# Substitutions in an antibody Fv against a Flavobacterium DUF3606 protein

The target was a DUF3606 domain-containing protein from Flavobacterium sp.: MSDNKENTDKRDRTQVNMNEPYEVQYWSDKFNITPDELRSVVDRAGSEEVKEIERTLNYSHMNDNNYGK

The starting binder was an antibody Fv: VH: EVQLQQSGPELVKPGASVKISCKASGYTFTNDSSHWVKQSHGKSLEWVGYTNALLGLIGYNQKFKSKATLTLDNSSRTAYMELRSLTSEDSAVYYCVRSIYERPGKTIEYWGQGTTLTVSS VL: DIKMTQSPSSMYASLGERVTITCKASQGIVDYLSWFQQKPGKSPKTLIYRASNLADGVPSRFSGSGSGQDYSLTISSLEYEDMGIYYCLQSLSSPRTFGAGTKLELK

The predicted pose of the binder on its target:
Amino acid sequence: MSDNKENTDKRDRTQVNMNEPYEVQYWSDKFNITPDELRSVVDRAGSEEVKEIERTLNYSHMNDNNYGK
Amino acid sequence: EVQLQQSGPELVKPGASVKISCKASGYTFTNDSSHWVKQSHGKSLEWVGYTNALLGLIGYNQKFKSKATLTLDNSSRTAYMELRSLTSEDSAVYYCVRSIYERPGKTIEYWGQGTTLTVSS
Amino acid sequence: DIKMTQSPSSMYASLGERVTITCKASQGIVDYLSWFQQKPGKSPKTLIYRASNLADGVPSRFSGSGSGQDYSLTISSLEYEDMGIYYCLQSLSSPRTFGAGTKLELK
Repeated sequence: MSDNKENTDKRDRTQVNMNEPYEVQYWSDKFNITPDELRSVVDRAGSEEVKEIERTLNYSHMNDNNYGK
Repeated sequence: EVQLQQSGPELVKPGASVKISCKASGYTFTNDSSHWVKQSHGKSLEWVGYTNALLGLIGYNQKFKSKATLTLDNSSRTAYMELRSLTSEDSAVYYCVRSIYERPGKTIEYWGQGTTLTVSS
Repeated sequence: DIKMTQSPSSMYASLGERVTITCKASQGIVDYLSWFQQKPGKSPKTLIYRASNLADGVPSRFSGSGSGQDYSLTISSLEYEDMGIYYCLQSLSSPRTFGAGTKLELK
């Protein structure tokens, strides 16, 4: 059963729980990436901490912003 | 409009390798991922893996990790899948699928025309 | 892996009929469910994304519904051009997995 109705009351925005589907949805949408990509970024960062995930994403964007040009 | 053009059909001998291409056009790139799907005779569909050039990401279905190598060429907007050590079990139609990020919450999959691979015994 | 159980495997329907195809996921997938259509000899075409959103250029007779583990694709009034095979796809968890397909044929 979906936990989406109750996740608006979560106050801990420092961690991504990859075992909770609604958190995967929330962070995937927030970062504008797919769940596949979120899993890959978490694995690359070696951490579920939001700061480390954000750092890993920002570093990746700096490396190649022109795909498809 | 999004257009995906895959390389043409391949007829190869067992043990060989093949590299299938998928070129995207018709949209302004911001972010997308290229996925590969195997469709076996009898309608079975299996996800092979994906690449995302912007984020430098690659992910594989464990089942295909020793069979497939996914690469891409940003300058030509082309994704590639190399299949190695081919056997008759690899005969299938292979699709590229682009997941295109149009806006938050709107990620749409567009399918290439498919590439038929026949591995003759 | 998340197993997608699609029903029915095939069906016959008349023009103008309301058709419903279902997919059940082995765990909740938070609307990371898409539907696509494959016509004979053609490449697949995405119909529905994120469970209920109609993809651009898809006729409004198609709709998606459901949540959690249970999802449906509905064609409100079947047209000749709707014949083909329909698949669901979950994209919450790697590997992405597909339903086995529903072959829709004219009665």

The site was mostly helical, with the target's acidic pair, D36 and E37, at its centre. Heavy Y50 lay against both, light R96 formed a salt bridge with D36, and heavy N52 and Y101 hydrogen-bonded to E37. To one side, CDR-H2 covered target S40, V41, R44 and H61. To the other, the light chain met target P21, V24, Q25 and D29. Residues are numbered sequentially along each chain, not by an antibody scheme.

All structures and binding outcomes here were computed, and none was tested experimentally. Each candidate was made from the best design so far, called the template.

## Heavy Y50H + Y101F + G105L

According to the structural model, heavy Y50H + Y101F + G105L greatly decreased binding. The candidate could not be placed reliably on the target. In the template, heavy Y50 hydrogen-bonded to target S40 and heavy Y101 to target E37. Phenylalanine has no hydroxyl to offer that carboxylate, a plausible cost, although the three substitutions could not be separated.

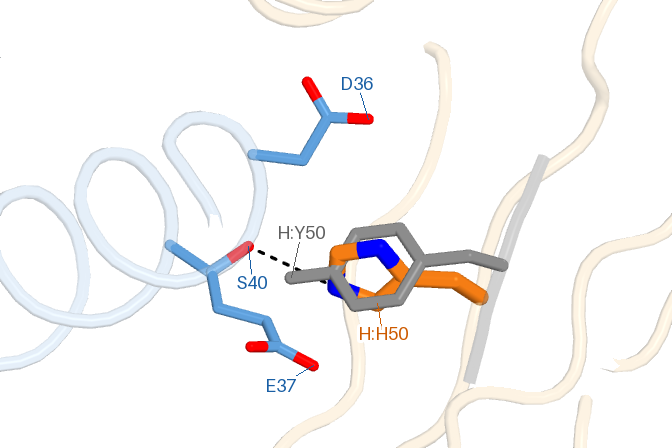
Heavy Y50H, with the old side chain in gray, the new one in orange, and target D36, E37 and S40 in blue. The close-ups each come from a single predicted structure, whose polar contacts are dashed; a bond that most other predictions lack is treated as absent in the text.

## Heavy L54G + heavy L57I + light V30N

Modelled with the target, the heavy L54G + heavy L57I + light V30N variant was seemingly a much weaker binder. No dependable pose emerged. Heavy L57 had rested on target E37, S40 and V41, and light V30 on target P21 and Q25. Altered branching at the first or added polarity at the second may have spoiled the fit, while glycine could have loosened CDR-H2.

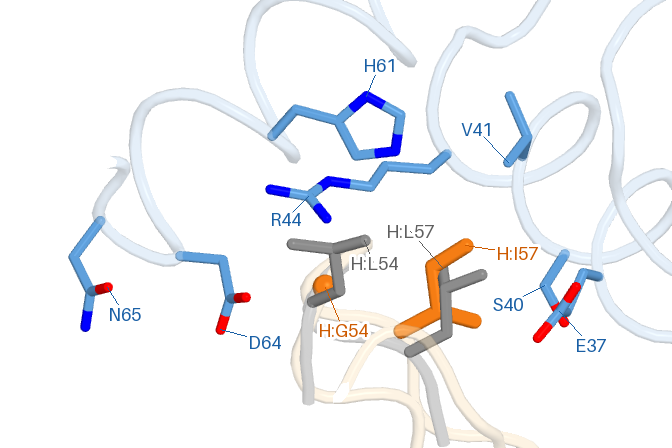
Heavy L57I and L54G, with target residues including E37, S40, V41 and H61.

## Heavy L55Q + heavy R98L + light V30T

The predicted grip of the heavy L55Q + heavy R98L + light V30T variant loosened sharply, leaving its position uncertain. Polar side chains replaced the nonpolar ones that had touched target E37 and H61 (heavy L55) and target P21 and Q25 (light V30). Heavy R98 had no consistent target contact, so any effect there was probably indirect.

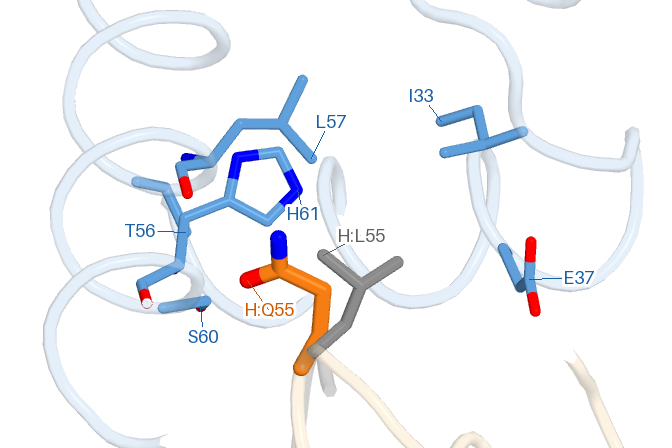
Heavy L55Q laid onto the template's pose, with target residues including E37, L57, S60 and H61.

## Heavy L57F

Heavy L57F was predicted to hurt binding badly. The leucine had sat against the target helix bearing E37, S40 and V41, and with phenylalanine there was no convincing complex. Since both residues are hydrophobic, I suspect shape: a rigid ring may not fit where the smaller leucine did.

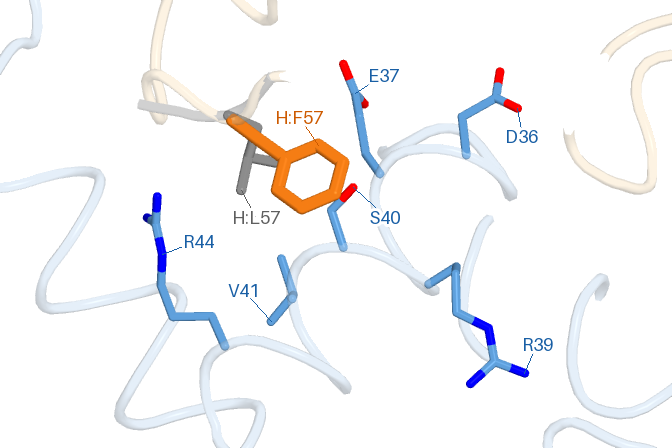
Heavy L57F superimposed on the template's pose, near target E37, S40, V41 and R44.

## Heavy A53K + L57I + R98W

With heavy A53K + L57I + R98W, engagement was expected to be impaired. The candidate's placement was too uncertain to read new contacts. Of the original residues, only heavy L57 had packed substantially against the target, while heavy A53 merely grazed target D64 and Y67. Isoleucine again appeared in a weaker candidate, but again in company.

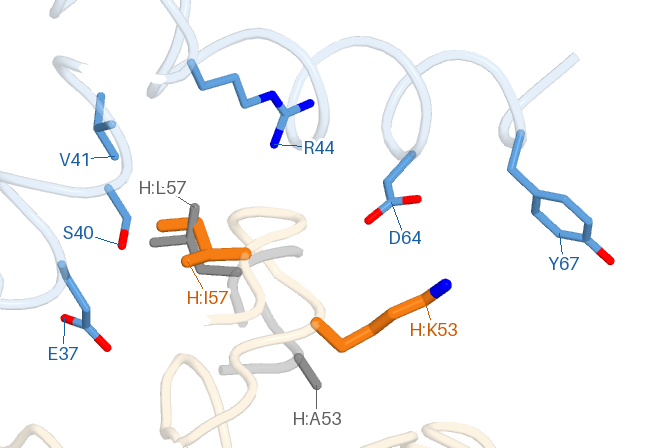
Heavy L57I and A53K, with target E37, S40, V41, R44, D64 and Y67.

## Heavy N52S

In the structural model, heavy N52S decreased binding steeply, and no trustworthy pose remained. The asparagine had both touched and hydrogen-bonded to target E37. Serine can also donate a hydrogen bond, but it is shorter and probably could not reach the carboxylate from the same backbone position.

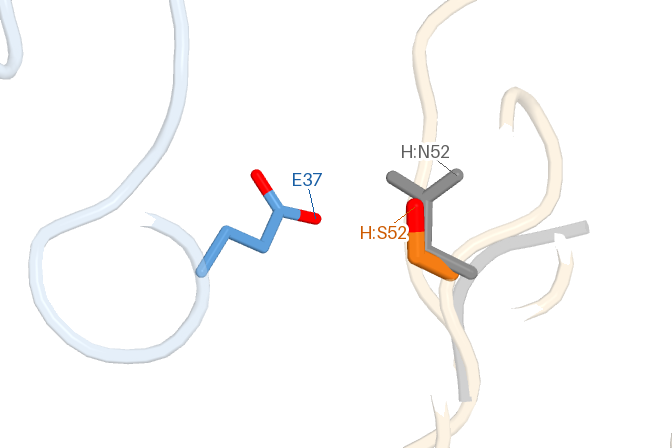
Heavy N52S laid onto the template's pose beside target E37.

## Heavy Y50H

Modelled in the complex, the variant with heavy Y50H alone was seemingly a weaker binder. Like tyrosine, histidine lay against target D36 and E37 and hydrogen-bonded to S40, so the contacts did not explain the loss. The drop was smaller than with heavy Y101F + G105L added, suggesting that at least one of those had carried its own cost.

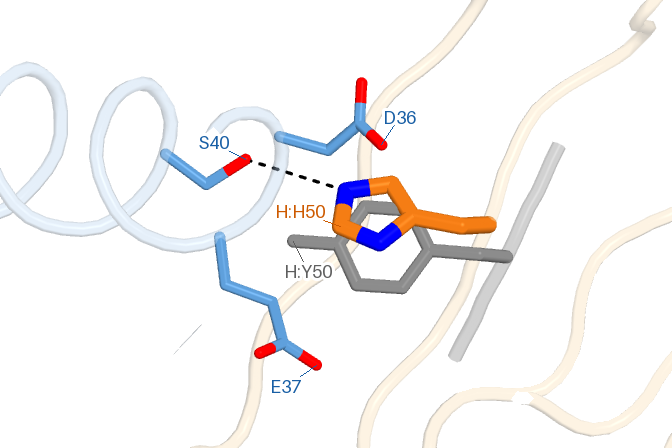
Heavy Y50H beside target D36, E37 and S40.

## Heavy D32I + light Y32L + light S94W

The computed grip of the heavy D32I + light Y32L + light S94W variant loosened. Light L32 kept the tyrosine's contact with target P35 but lost Q25. Light W94 still hydrogen-bonded to target D36 and added packing against D36 and S40, while heavy position 32 remained without a steady contact.

The pose also shifted: heavy Y50 lost its hydrogen bond to target S40, and heavy L57 came off target S40 and V41. The new packing apparently did not repay those losses.

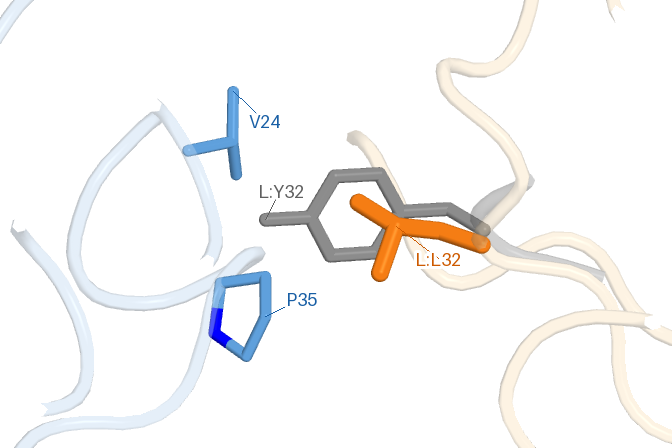
Light Y32L with target V24 and P35, the template laid onto the new pose.

## Heavy L55R

Heavy L55R hurt predicted binding. The leucine had leaned on target E37 and H61, with its backbone hydrogen-bonded to target R44 and S60. The candidate adopted a different pose, in which arginine formed a salt bridge with target E23, touched Y26 and bonded to the backbone of Q15. That salt bridge came at the expense of the original arrangement, apparently a poor trade.

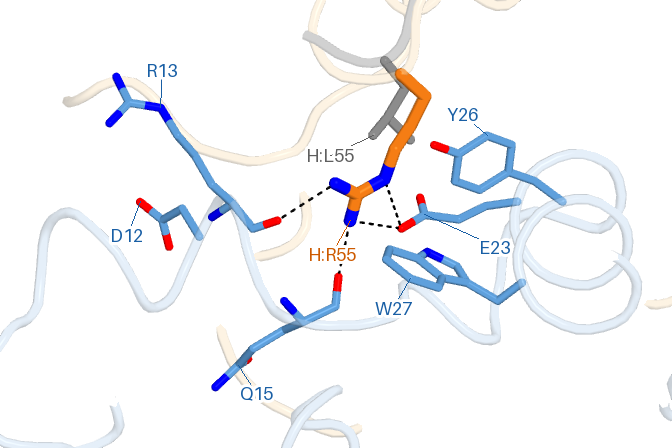
Heavy L55R near target Q15, E23 and Y26, with the template laid onto the new pose.

## Heavy A53Y

With heavy A53Y, engagement was predicted to stay about the same. Alanine had only brushed target D64 and Y67, whereas tyrosine packed against Y67, and light R96 gained packing against target D36. Target Y67 lies in a loop near the chain's end, where extra contact may be worth little. The substitution was not carried forward.

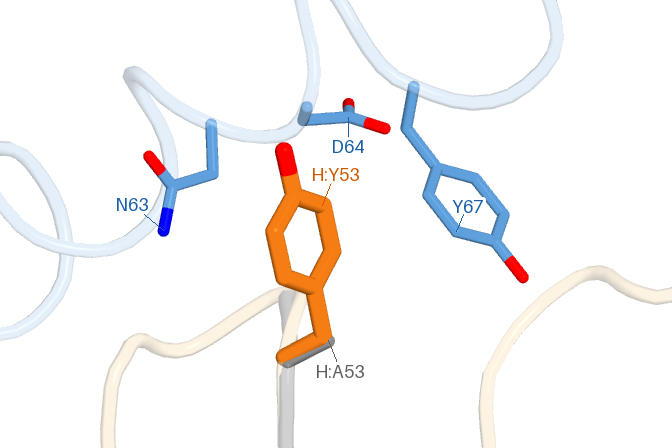
Heavy A53Y with target N63, D64 and Y67.

## Heavy L57F + heavy R103Q + light R96K

According to the model, heavy L57F + heavy R103Q + light R96K greatly decreased binding, and no reliable complex was found. Lysine kept the charge of light R96, though perhaps not the geometry of its salt bridge with target D36. Heavy R103 had scarcely reached target N32. Heavy L57F had been very damaging alone, so this said little about the other two.

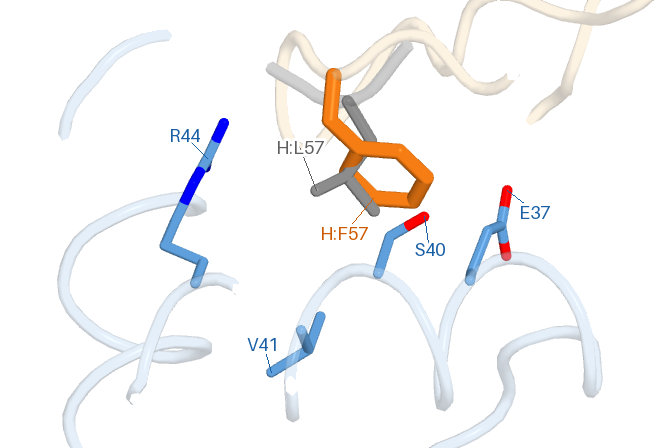
Heavy L57F overlaid on the template's pose, with target E37, S40, V41 and R44.

## Heavy Y101K + light V30T + light S94E

As modelled, the heavy Y101K + light V30T + light S94E variant seemed a far weaker binder, with no settled pose. Light S94 had hydrogen-bonded to target D36, so glutamate there may have set like charges together. Lysine removed the heavy Y101 ring from target N32, I33 and T34, and threonine made light position 30 more polar. None could be blamed individually.

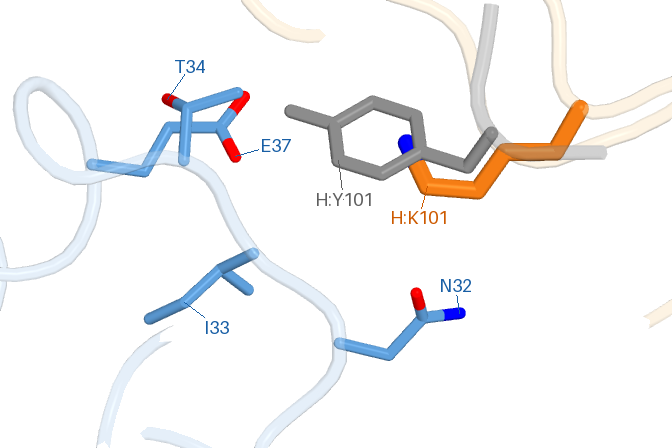
Heavy Y101K laid onto the template's pose, with target N32, I33, T34 and E37.

## Heavy Y101R

The predicted grip of the heavy Y101R variant tightened. Tyrosine's packing along target N32, I33 and T34 and its hydrogen bond to E37 gave way to a salt bridge with E37. A charged partner for this glutamate was apparently worth more than the ring. The earlier lysine might have lacked arginine's reach and geometry, or been undone by its companion substitutions. This candidate became the template.

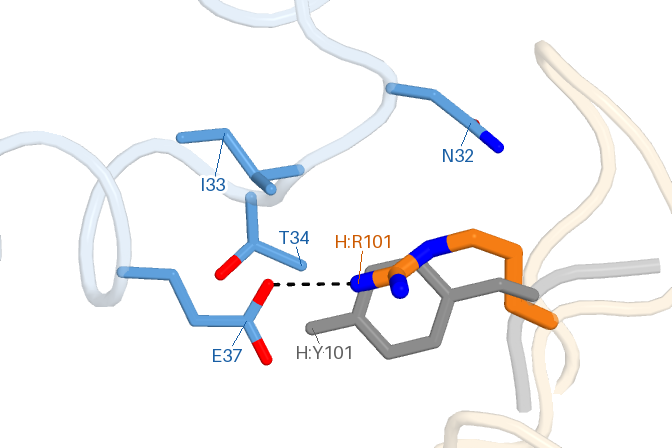
Heavy Y101R with target N32, I33, T34 and E37.

## Heavy N52K + A53L + L55F

Heavy N52K + A53L + L55F was computed to hurt binding relative to the new template. Heavy K52 replaced asparagine's hydrogen bond to target E37 with a salt bridge, but heavy R101 lost its own bridge to E37 and bonded to target N32. Heavy F55 spread over target I33, L57, S60 and H61, giving up leucine's contact with E37, while heavy L53 only skimmed target D64. My reading is that the two cations competed for one carboxylate, though lysine was not tested alone.

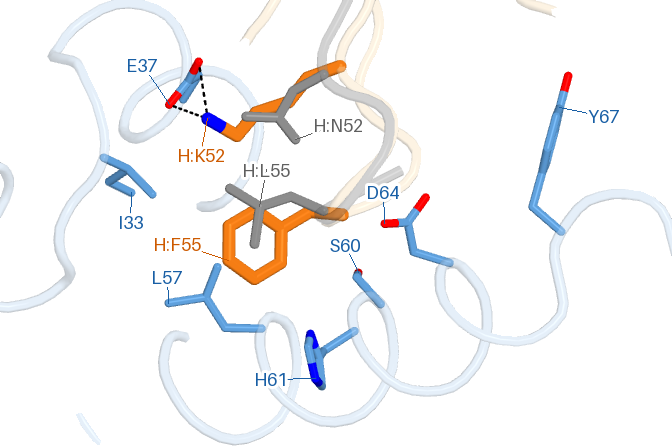
Heavy L55F and N52K, with target residues including I33, E37, L57, S60 and H61.

## Heavy L54N

With heavy L54N, engagement was expected to be essentially preserved. Leucine had made only glancing contact with target S60, H61 and Y67, and asparagine did likewise with S60 and H61. The side chain probably contributed too little in this template for its polarity to matter. The leucine was retained.

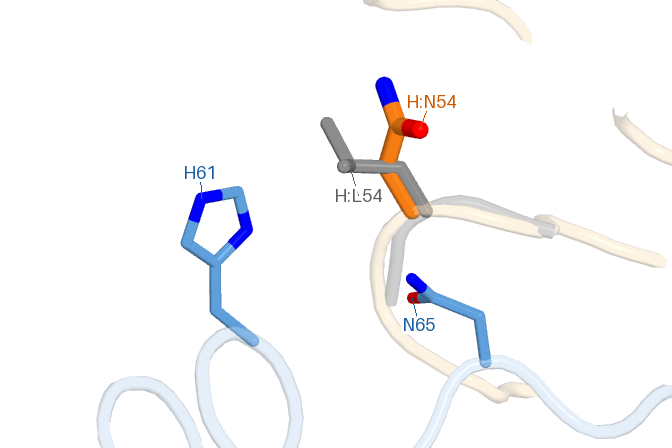
Heavy L54N with target H61 and N65.

## Heavy G59S + heavy P104R + light D31N

According to the structural model, heavy G59S + heavy P104R + light D31N increased binding. Where proline had hardly touched target N32, heavy R104 packed against it and hydrogen-bonded to the backbone of target D29. Heavy S59, like the glycine, just brushed target S40, and light position 31 had no stable contact before or after.

Elsewhere, heavy S33 gained a hydrogen bond to target E37, heavy L54 settled against target H61, and the heavy L55 backbone bonded to target R44. Arginine made the most visible change, but removing a negative charge or stiffening a glycine position might also have helped. All three substitutions entered the template.

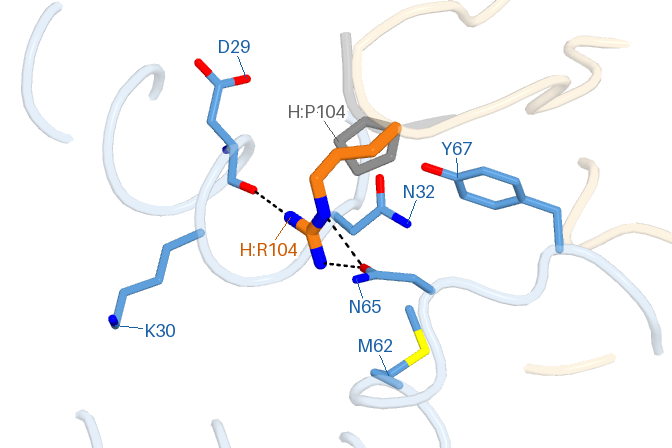
Heavy P104R near target D29, K30 and N32, with the previous template laid onto the new pose.

## Heavy N31S + heavy Y50P + light V30Y

Modelled with the target, the heavy N31S + heavy Y50P + light V30Y variant appeared a much weaker binder and could not be positioned with confidence. Heavy Y50 had covered target D36 and E37, bonding to S40 and the D36 backbone. Proline could supply neither bond and might distort the strand. Tyrosine may also have crowded target P21, Y22 and Q25, where light V30 had fitted. Heavy N31 had been peripheral.

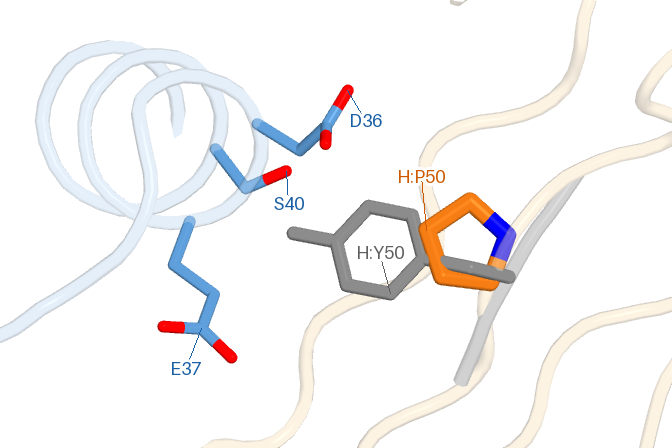
Heavy Y50P superimposed on the template's pose, with target D36, E37 and S40.

## Heavy H35R + heavy G56W + light S91R

The modelled grip of the heavy H35R + heavy G56W + light S91R variant loosened drastically, and no credible pose remained. The heavy G56 backbone had bonded to target R44, in a conformation tryptophan may not tolerate. Heavy H35 and light S91 had only grazed target D36. Arginines there might seem to suit that acid, but these positions usually lie where the variable domains meet, with little spare room. The cause was not isolated.

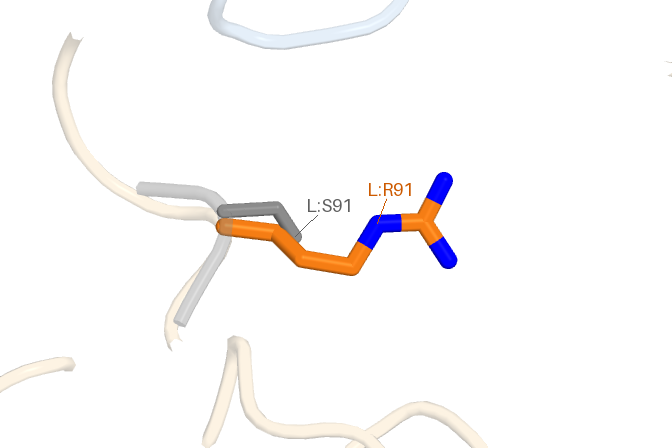
Light S91R laid onto the template's pose, with no target residue close enough to be drawn.

## The final design and what the target wants

The best design carried heavy G59S + heavy Y101R + heavy P104R + light D31N. It was predicted to bind far better than the starting Fv, although confidence in its interface was only moderate.

Its sequence was: VH: EVQLQQSGPELVKPGASVKISCKASGYTFTNDSSHWVKQSHGKSLEWVGYTNALLGLISYNQKFKSKATLTLDNSSRTAYMELRSLTSEDSAVYYCVRSIRERRGKTIEYWGQGTTLTVSS VL: DIKMTQSPSSMYASLGERVTITCKASQGIVNYLSWFQQKPGKSPKTLIYRASNLADGVPSRFSGSGSGQDYSLTISSLEYEDMGIYYCLQSLSSPRTFGAGTKLELK

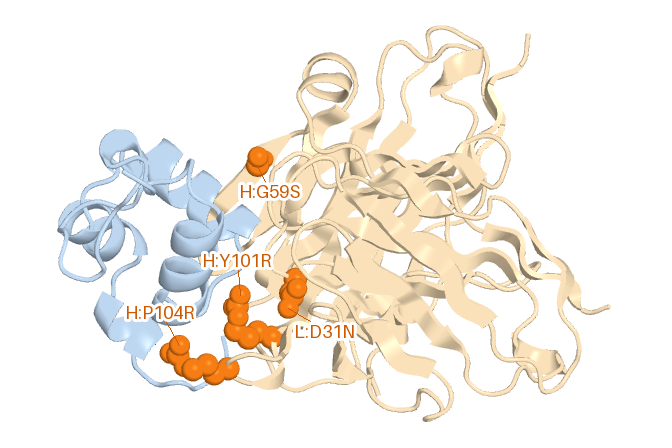
The whole final complex, with the target in pale blue, the binder in pale orange and the side chains that differ from the start as orange spheres.

The predictions favored well-placed partners for the target's acids. Target E37 took a salt bridge from heavy R101 and hydrogen bonds from heavy N52 and S33, and single substitutions supported both arginine at 101 and asparagine at 52. Target D36 paired with light R96 and lay under heavy position 50, where tyrosine did better than histidine. Target D29 paired with light R50 and offered its backbone to heavy R104, whose benefit was seen only in combination.

Around these, the models favored aliphatic side chains of modest size, particularly leucine at heavy 57 against target E37, S40 and V41, and at heavy 55, whose backbone joined that of heavy G56 in holding target R44. Light V30, Y32 and L92 covered the target surface around P21, Q25 and P35, though their individual importance was untested. Heavy 53 and 54 each tolerated a substitution without gain.

The predictions argued against a phenylalanine ring at heavy 57, a shorter hydrogen-bond donor at heavy 52 and arginine at heavy 55. More tentatively, they disfavored an acid facing target D36, a second cation competing for target E37, and bulky residues in tight positions. Positive charge appeared to help where it could reach a partner without displacing the contacts that already held the pose.